Mutations of a helical minibinder against a bacterial HTH hxlR-type domain-containing protein

The site on this bacterial HTH hxlR-type domain-containing protein posed a problem of mixed chemistry. Its largely helical surface was rich in leucine, valine and alanine, with polar and charged side chains set among them. A binder had to cover the nonpolar parts while leaving the polar groups either a partner or access to water.

Target sequence: MLTQTLRSLERDGLIRRDVYPTVPPRVEYGLTPLGVDVGRLTNTVAEWAVENVDQIFAARSAFDEKAAEAVQLL

Starting binder, 73 residues: SAELEAKKRELESLISQLKEIIRMYRRLMRRLRREGNEAKIEIAEEIFGPAAILKILEIEAVKEEIERLEAAQ

Structure prediction before any mutation:
């Protein structure tokens, strides 16, 4: 999960990954300017998630059910 | 200097923000683990993981800037 989260943040341009050729290799992460901007929002999004995880789960379940249904019809 | 003191206050604010994220996460995860719903746990981790990582990196960046400012004095 941590590795996937870091890759996703890098893919979205919010962090950068710097690899230094030491022994052993050293990997460092830093924020991009876009990552700094989104930092203003992280606590608000976390608070929103606490309030809405049940609703997000219900929405995902409904979506996944429809997607599975559509595959059967093809 | 004024710049250094402003950065120290920024660091304190960021640390407080990280503590708030962790507190919210722990409270939510206690509930979700009691319910035994792994899909909800995954949703929570998808949101809280990035939030915590970004805040930690903000803190590290400000710490490095403070170190540079102190060395310049």
């Amino acid at each position: 999960m941590l590795t996937q989260t870091l890759r996703s943040l890098e893919r979205d341009g919010l962090i950068r990954r710097d690899v230094y050729p030491t022994v052993p290799p050293r990997v460092e992460y830093g924020l991009t300017p876009l990552g700094v901007d989104v930092g203003r929002l992280t606590n608000t999004v976390a608070e929103w998630a606490v309030e809405n995880v049940d609703q997000i789960f219900a929405a995902r379940s409904a979506f996944d059910e429809k997607a599975a249904e559509a595959v059967q019809l093809l | 200097s004024a710049e250094l003191e402003a950065k120290k206050r920024e660091l304190e604010s960021l640390i407080s923000q990280l503590k708030e994220i962790i507190r919210m996460y722990r409270r939510l995860m206690r509930r979700l683990r009691r319910e035994g719903n792994e899909a909800k746990i995954e949703i929570a981790e998808e949101i809280f993981g990035p939030a915590a990582i970004l805040k930690i990196l903000e803190i590290e960046a400000v710490k490095e800037e403070i170190e540079r400012l102190e060395a310049a004095q």

All structures were computed rather than measured, as was every verdict on whether a mutation helped binding, hurt it or left it alone. Each mutant was made from, and compared with, the best design up to that point, called the template. The first template was the starting binder, which met the target with two helices and the loop between them. Mutated positions always refer to the binder.

1. L to Q at position 28 replaced a leucine in the binder's first helix that rested against target V50. The mutant scored far below the template, and the model could not place it reliably on the target. Glutamine is close to leucine in size but ends in a polar amide, which was probably costly to bury against a valine that offered no side-chain hydrogen bond.

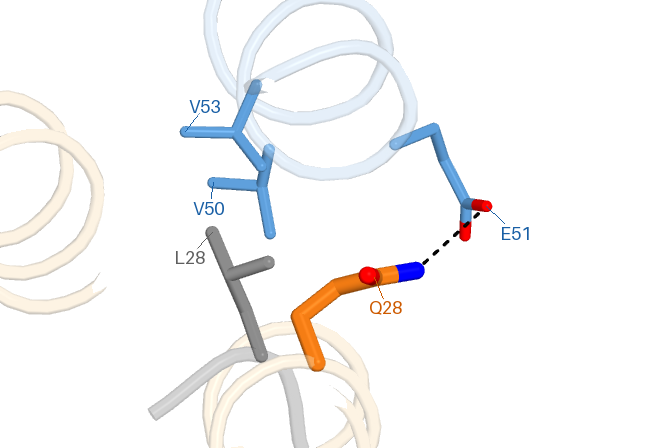
L to Q at position 28 is shown with target V50, E51 and V53, with the old side chain in gray, the new one in orange and target residues in blue. The close-ups each come from a single predicted structure, whose polar contacts are dashed; the text counts only contacts that most of the models share.

2. I to L at position 21 was combined with A to T at position 51. The isoleucine had touched target N43, and the alanine, in the second helix, target T42. By the model, this mutant was far less likely to bind. No dependable complex emerged. Moving the branch at position 21 or adding a β-branched, polar residue at position 51 could have spoiled the fit, but the effects were not separable.

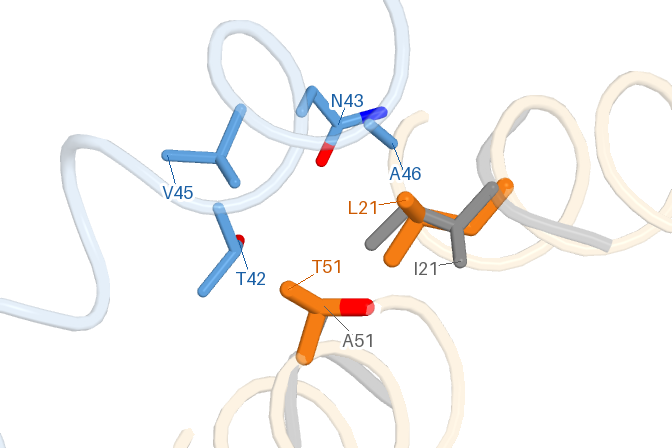
I to L at position 21 and A to T at position 51 are shown with target T42, N43, V45 and A46.

3. A to G at position 39 and F to L at position 48 both shrank side chains in the second helix. The alanine had lain against target F57, and the phenylalanine against target A46 and V50. The modelled interaction got stronger, and the mutant became the template. The glycine only grazed F57, while the leucine packed against A46. Binder L32, I47 and A51 lost packing on target V53, V45 and T42, respectively. These losses did not explain the gain, and neither mutation could be credited alone.

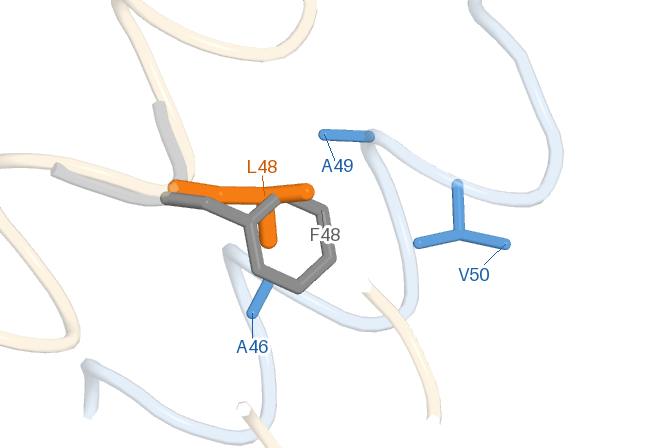
F to L at position 48 is shown with target A46, A49 and V50.

4. A to I at position 44 enlarged a second-helix residue that had scarcely reached target V53. The result was inferior by the score. The isoleucine packed against target V50 and V53, and binder K40 also reached V53, but binder N37 in the loop parted from target F57. The added bulk may have shifted the helices enough to offset the new nonpolar contact.

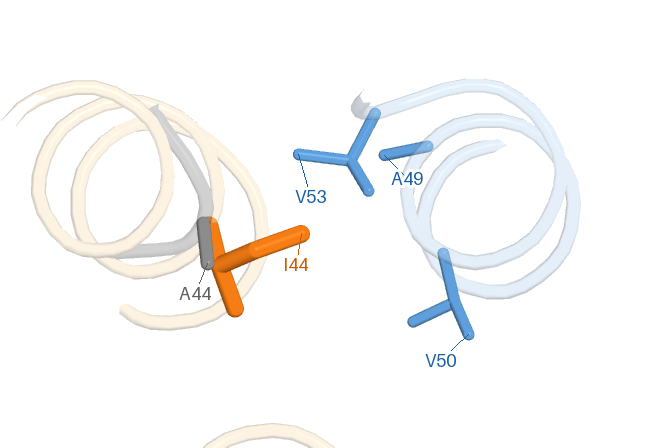
A to I at position 44 is shown with target A49, V50 and V53.

5. L to A at position 28 was paired with L to Y at position 57. The former leucine had contacted target V50, and the latter target strand residues I15, Y29 and L31. The mutant was much less likely to bind, by the model, and had no well-defined binding mode. Alanine, like glutamine earlier, may have left V50 without a suitable nonpolar partner, although a bulky tyrosine could also have crowded the strands.

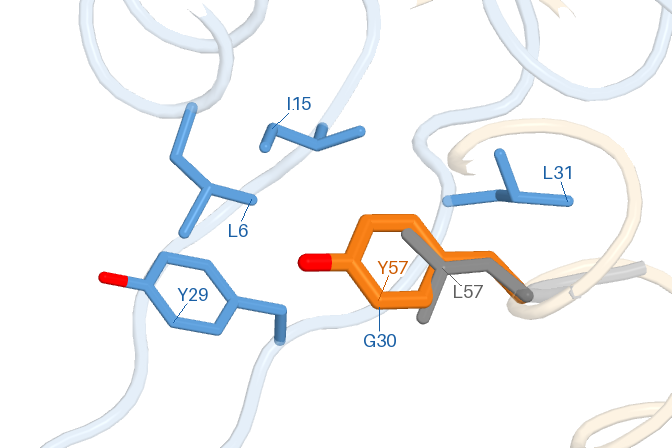
L to Y at position 57, laid onto the earlier design's pose, is shown with target L6, I15, Y29 and L31.

6. G to I at position 49 and A to R at position 61 lay in the second helix. The glycine had only brushed target T5, and the alanine had no consistent partner. This mutant scored above the template and replaced it. The isoleucine reached target M1, the arginine lay against target V36, and binder L32 regained target V53. Wider coverage or a steadier helix without the glycine may have helped, though each mutation's share was unknown.

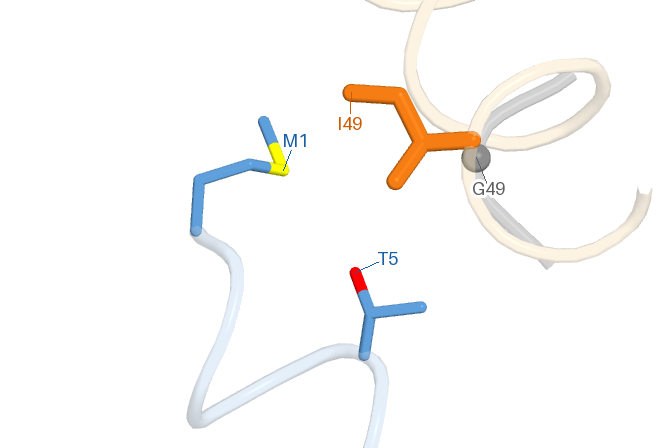
G to I at position 49 is shown with target M1 and T5.

7. I to R at position 43 changed a second-helix residue nestled among target V53, I56, F57 and R60. The modelled interaction became far weaker. No trustworthy arrangement of the chains was found, plausibly because a positive charge had entered a largely nonpolar patch beside the target's own positive R60.

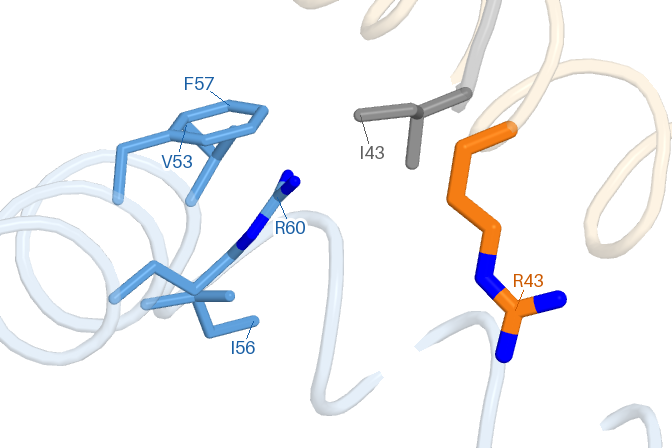
I to R at position 43 is shown with target V53, I56, F57 and R60.

8. E to M at position 20 came with G to W at position 39. The glutamate had sat near the like-charged target E47, and the glycine had made marginal contact with target F57. The pair scored far below the template, leaving the binder's placement uncertain. Any relief of charge repulsion was apparently outweighed, perhaps by crowding from tryptophan or by loss of the glutamate, which had hydrogen-bonded to target N43 in the starting design.

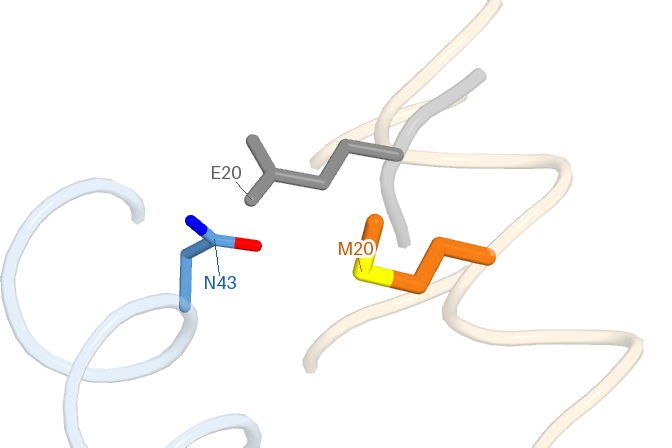
E to M at position 20 is shown with target N43.

9. E to M at position 46 and K to Q at position 55 removed two charges from the second helix. The glutamate had formed a salt bridge with target R60, and the lysine had hydrogen-bonded to target T42 and the backbone of target G39. By the model, binding became far less likely. No reliable complex was available to inspect, but losing either set of polar interactions could have been responsible.

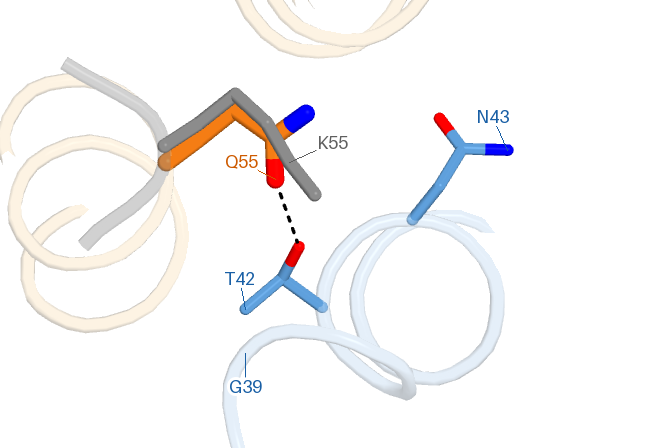
K to Q at position 55 is shown with target G39, T42 and N43.

10. M to V at position 24 shortened a first-helix side chain that had stretched across target A46, E47 and V50. This mutant was far inferior by the score. The valine reached only V50, and binder L48 lost a contact that it had made with V50 in the template. Methionine's length and flexibility probably let it cover a surface that a short, branched residue could not.

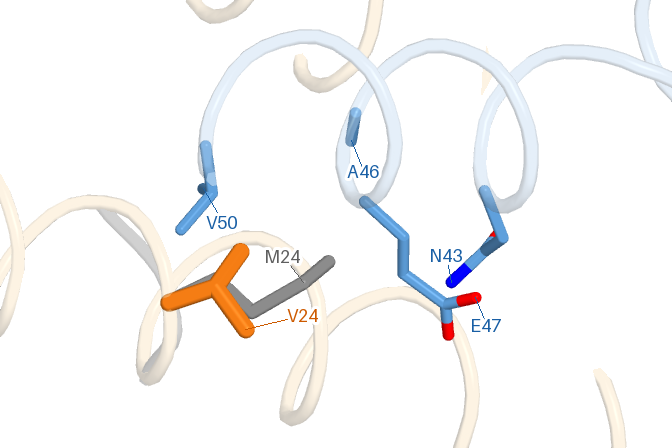
M to V at position 24 is shown with target N43, A46, E47 and V50.

11. R to V at position 31 replaced a first-helix arginine that had formed a salt bridge with target D54. The modelled interaction weakened. The valine had no lasting contact with the target, and binder L32 came away from target V53. Loss of the charge pair was the likely cause, even though binder E35 no longer sat close to the like-charged D54.

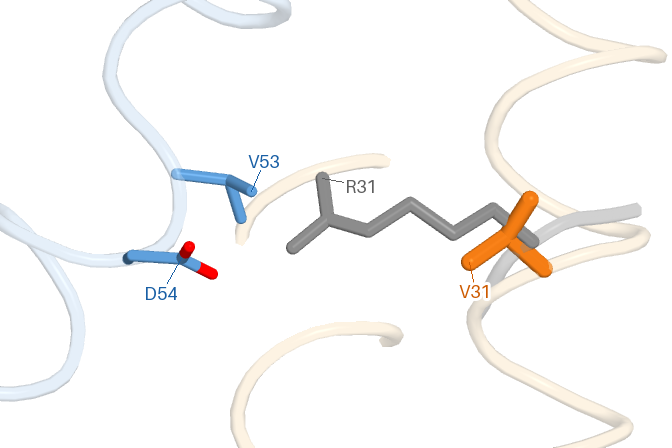
R to V at position 31 is shown with target V53 and D54.

12. K to T at position 55 was joined by E to N at position 58. The lysine had donated hydrogen bonds to target G39 and T42, and the glutamate had lain along target L31 and G39. The mutant scored below the template. The threonine hardly reached T42, the asparagine retained only L31, and binder I49 lost target M1. Both replacements were polar but seemed too short to reproduce the original contacts, and their separate costs were unresolved.

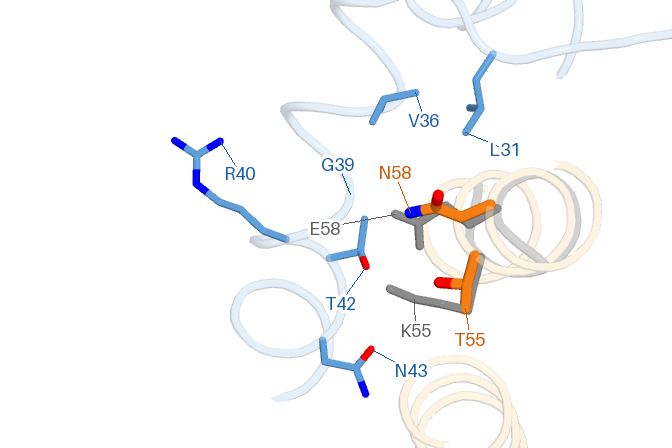
E to N at position 58 and K to T at position 55 are shown with target L31, V36, G39 and T42.

13. L to Q at position 32 and E to K at position 58 altered a leucine touching target V53 and the glutamate beside target L31 and G39. The modelled interaction was much weaker, with no settled orientation for the binder. An amide against valine may have been unfavorable, as may the charge reversal in the neighborhood of target R40.

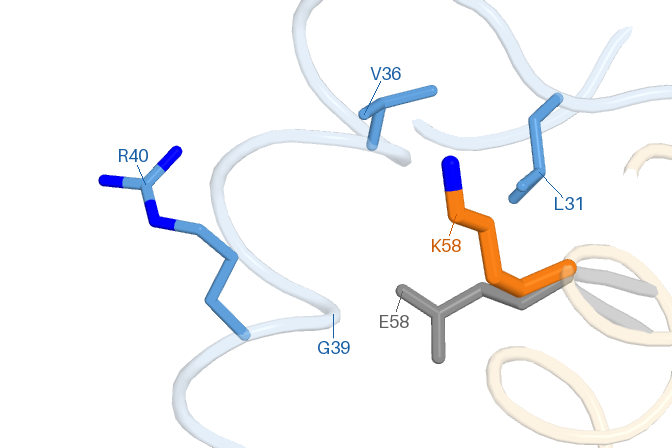
E to K at position 58 is shown with target L31, V36, G39 and R40.

14. L to M at position 32 and E to D at position 46 preserved the chemical class of the residues facing target V53 and R60, respectively. The mutant scored far below the template and could not be positioned with confidence. Aspartate may have been too short for the salt bridge and is less favorable in a helix, while methionine may have fitted V53 poorly. Either could have accounted for the decline.

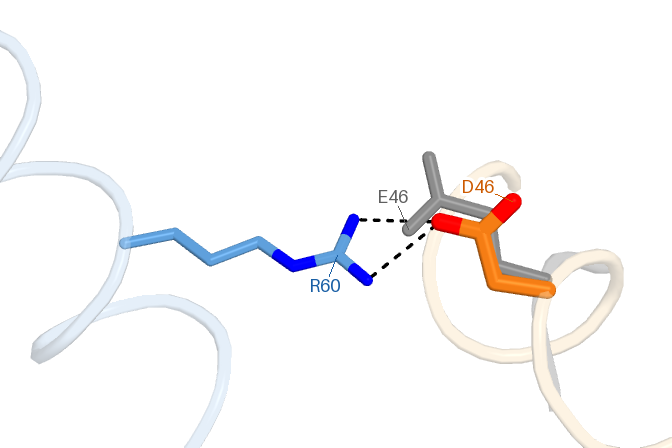
E to D at position 46 is shown with target R60.

15. L to V at position 54 trimmed a second-helix residue in contact with target L9, L14 and T42. The mutant scored about level with the template, which was retained. The valine packed against target V38 and T42, and binder A51 also gained T42. The new packing plausibly compensated for what was lost.

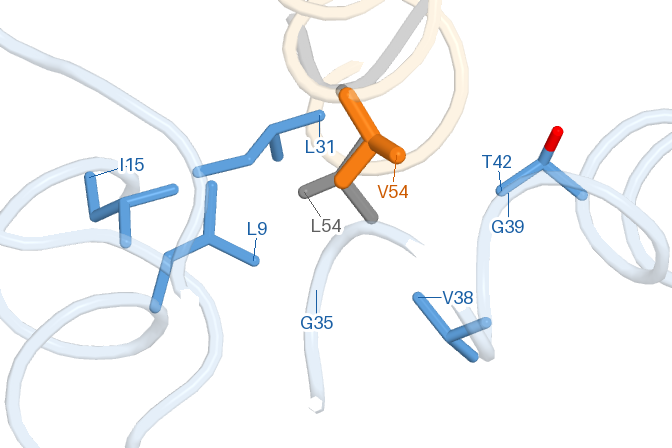
L to V at position 54 is shown with target L9, I15, V38 and T42.

16. I to A at position 47 cut back a second-helix side chain resting on target A49. By the model, the mutant was far less likely to bind. The alanine barely reached A49, and binder L32, P50 and L54 lost target V53, L9 and L14, respectively. Such scattered losses suggested that the isoleucine helped seat the whole binder.

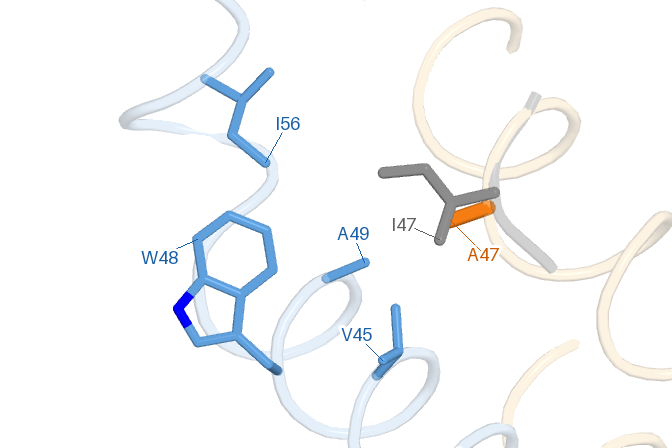
I to A at position 47 is shown with target V45, W48, A49 and I56.

17. I to V at position 21 removed one carbon from the first-helix residue lying against target N43. The outcome was far inferior by the score. The valine still touched N43, while binder E58 lost target G39 and binder E35 moved away from target D54. These modest changes did not explain so large a decline. Together with the earlier leucine-containing double mutant, the result hinted that isoleucine's exact shape mattered.

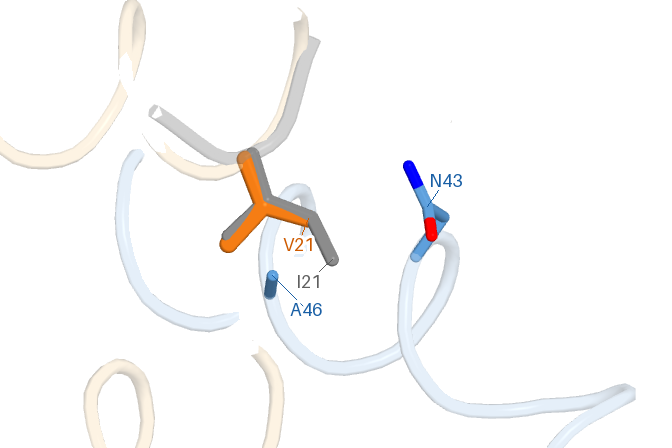
I to V at position 21 is shown with target N43 and A46.

18. N to Y at position 37 was combined with L to I at position 54. The loop asparagine had touched target F57, and the leucine target L9, L14 and T42. The modelled interaction weakened greatly. The tyrosine found no steady partner and the isoleucine kept only T42, while binder I47 gained target V45 and binder L32 lost target V53. Valine's tolerance at position 54 cast some suspicion on the loop mutation, but isoleucine lacked valine's contact with target V38, so either could have contributed.

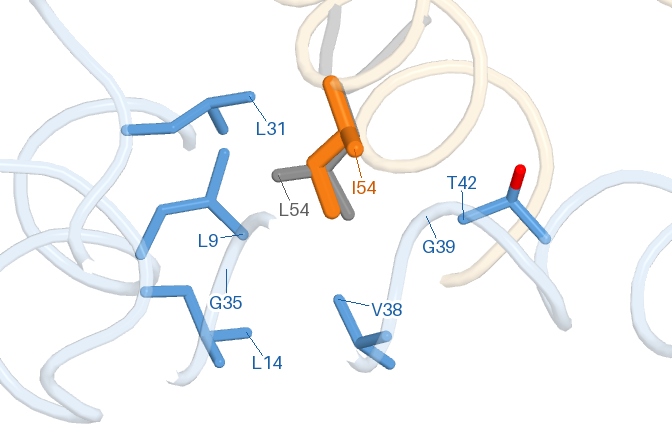
L to I at position 54 is shown with target L9, L14, V38 and T42.

19. A to L at position 51 enlarged a second-helix residue that had only skimmed target T42 and A46. The mutant was superior by the score and became the template. The leucine packed against target T42, V45 and A46, although binder M24 lost target V50 and binder I49 lost target M1. It probably filled space that alanine had left open. Threonine, tried here earlier alongside another mutation, was shorter and more polar.

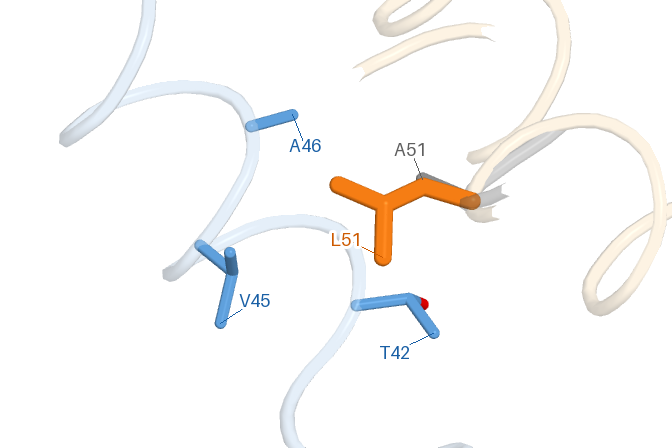
A to L at position 51 is shown with target T42, V45 and A46.

Mutant 19 was the best design overall. It carried A to G at position 39, F to L at position 48, G to I at position 49, A to L at position 51 and A to R at position 61. It scored far above the starting binder, and its interface was predicted with confidence.

Final sequence: SAELEAKKRELESLISQLKEIIRMYRRLMRRLRREGNEGKIEIAEEILIPLAILKILEIERVKEEIERLEAAQ

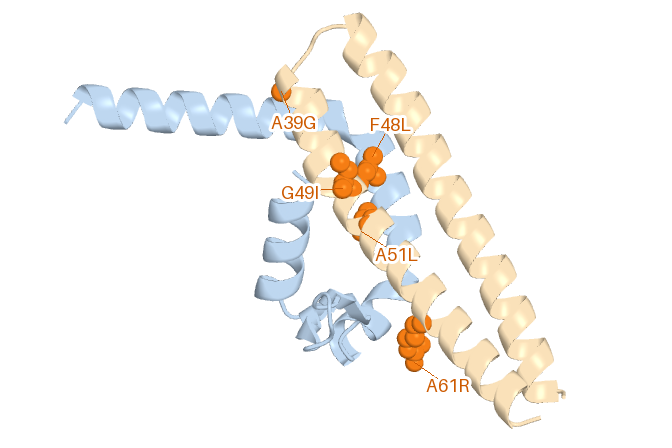
The whole final complex is shown with the target in pale blue, the binder in pale orange and side chains that differ from the start as orange spheres.

The predictions favored an extended nonpolar face with side chains sized to the target's surface. On the binder's first helix, this meant isoleucine at position 21 against target N43, a long methionine at 24 over target A46 and E47, and leucine at 28 against target V50. On the second helix, it meant isoleucine at 43 among target V53, I56 and F57, isoleucine at 47 on target A49, and leucine at 51 over target T42, V45 and A46. Position 54 accepted leucine or valine. Binder G39 with L48, and I49 with R61, were favored as pairs, while binder P50 and I53 contacted the target near its N terminus but were never varied.

Around that face, the predictions favored long charged residues: binder R31 opposite target D54 and, on evidence from double mutants only, binder E46 opposite target R60, binder K55 at target G39 and T42, and binder E58 along target L31. Support for keeping binder L32, N37 and L57 was similarly indirect. The changes they argued against were a polar or charged group at position 28 or 43, a shorter side chain at 21, 24, 31 or 47, and added bulk at 44, where extra contact accompanied weaker predicted binding.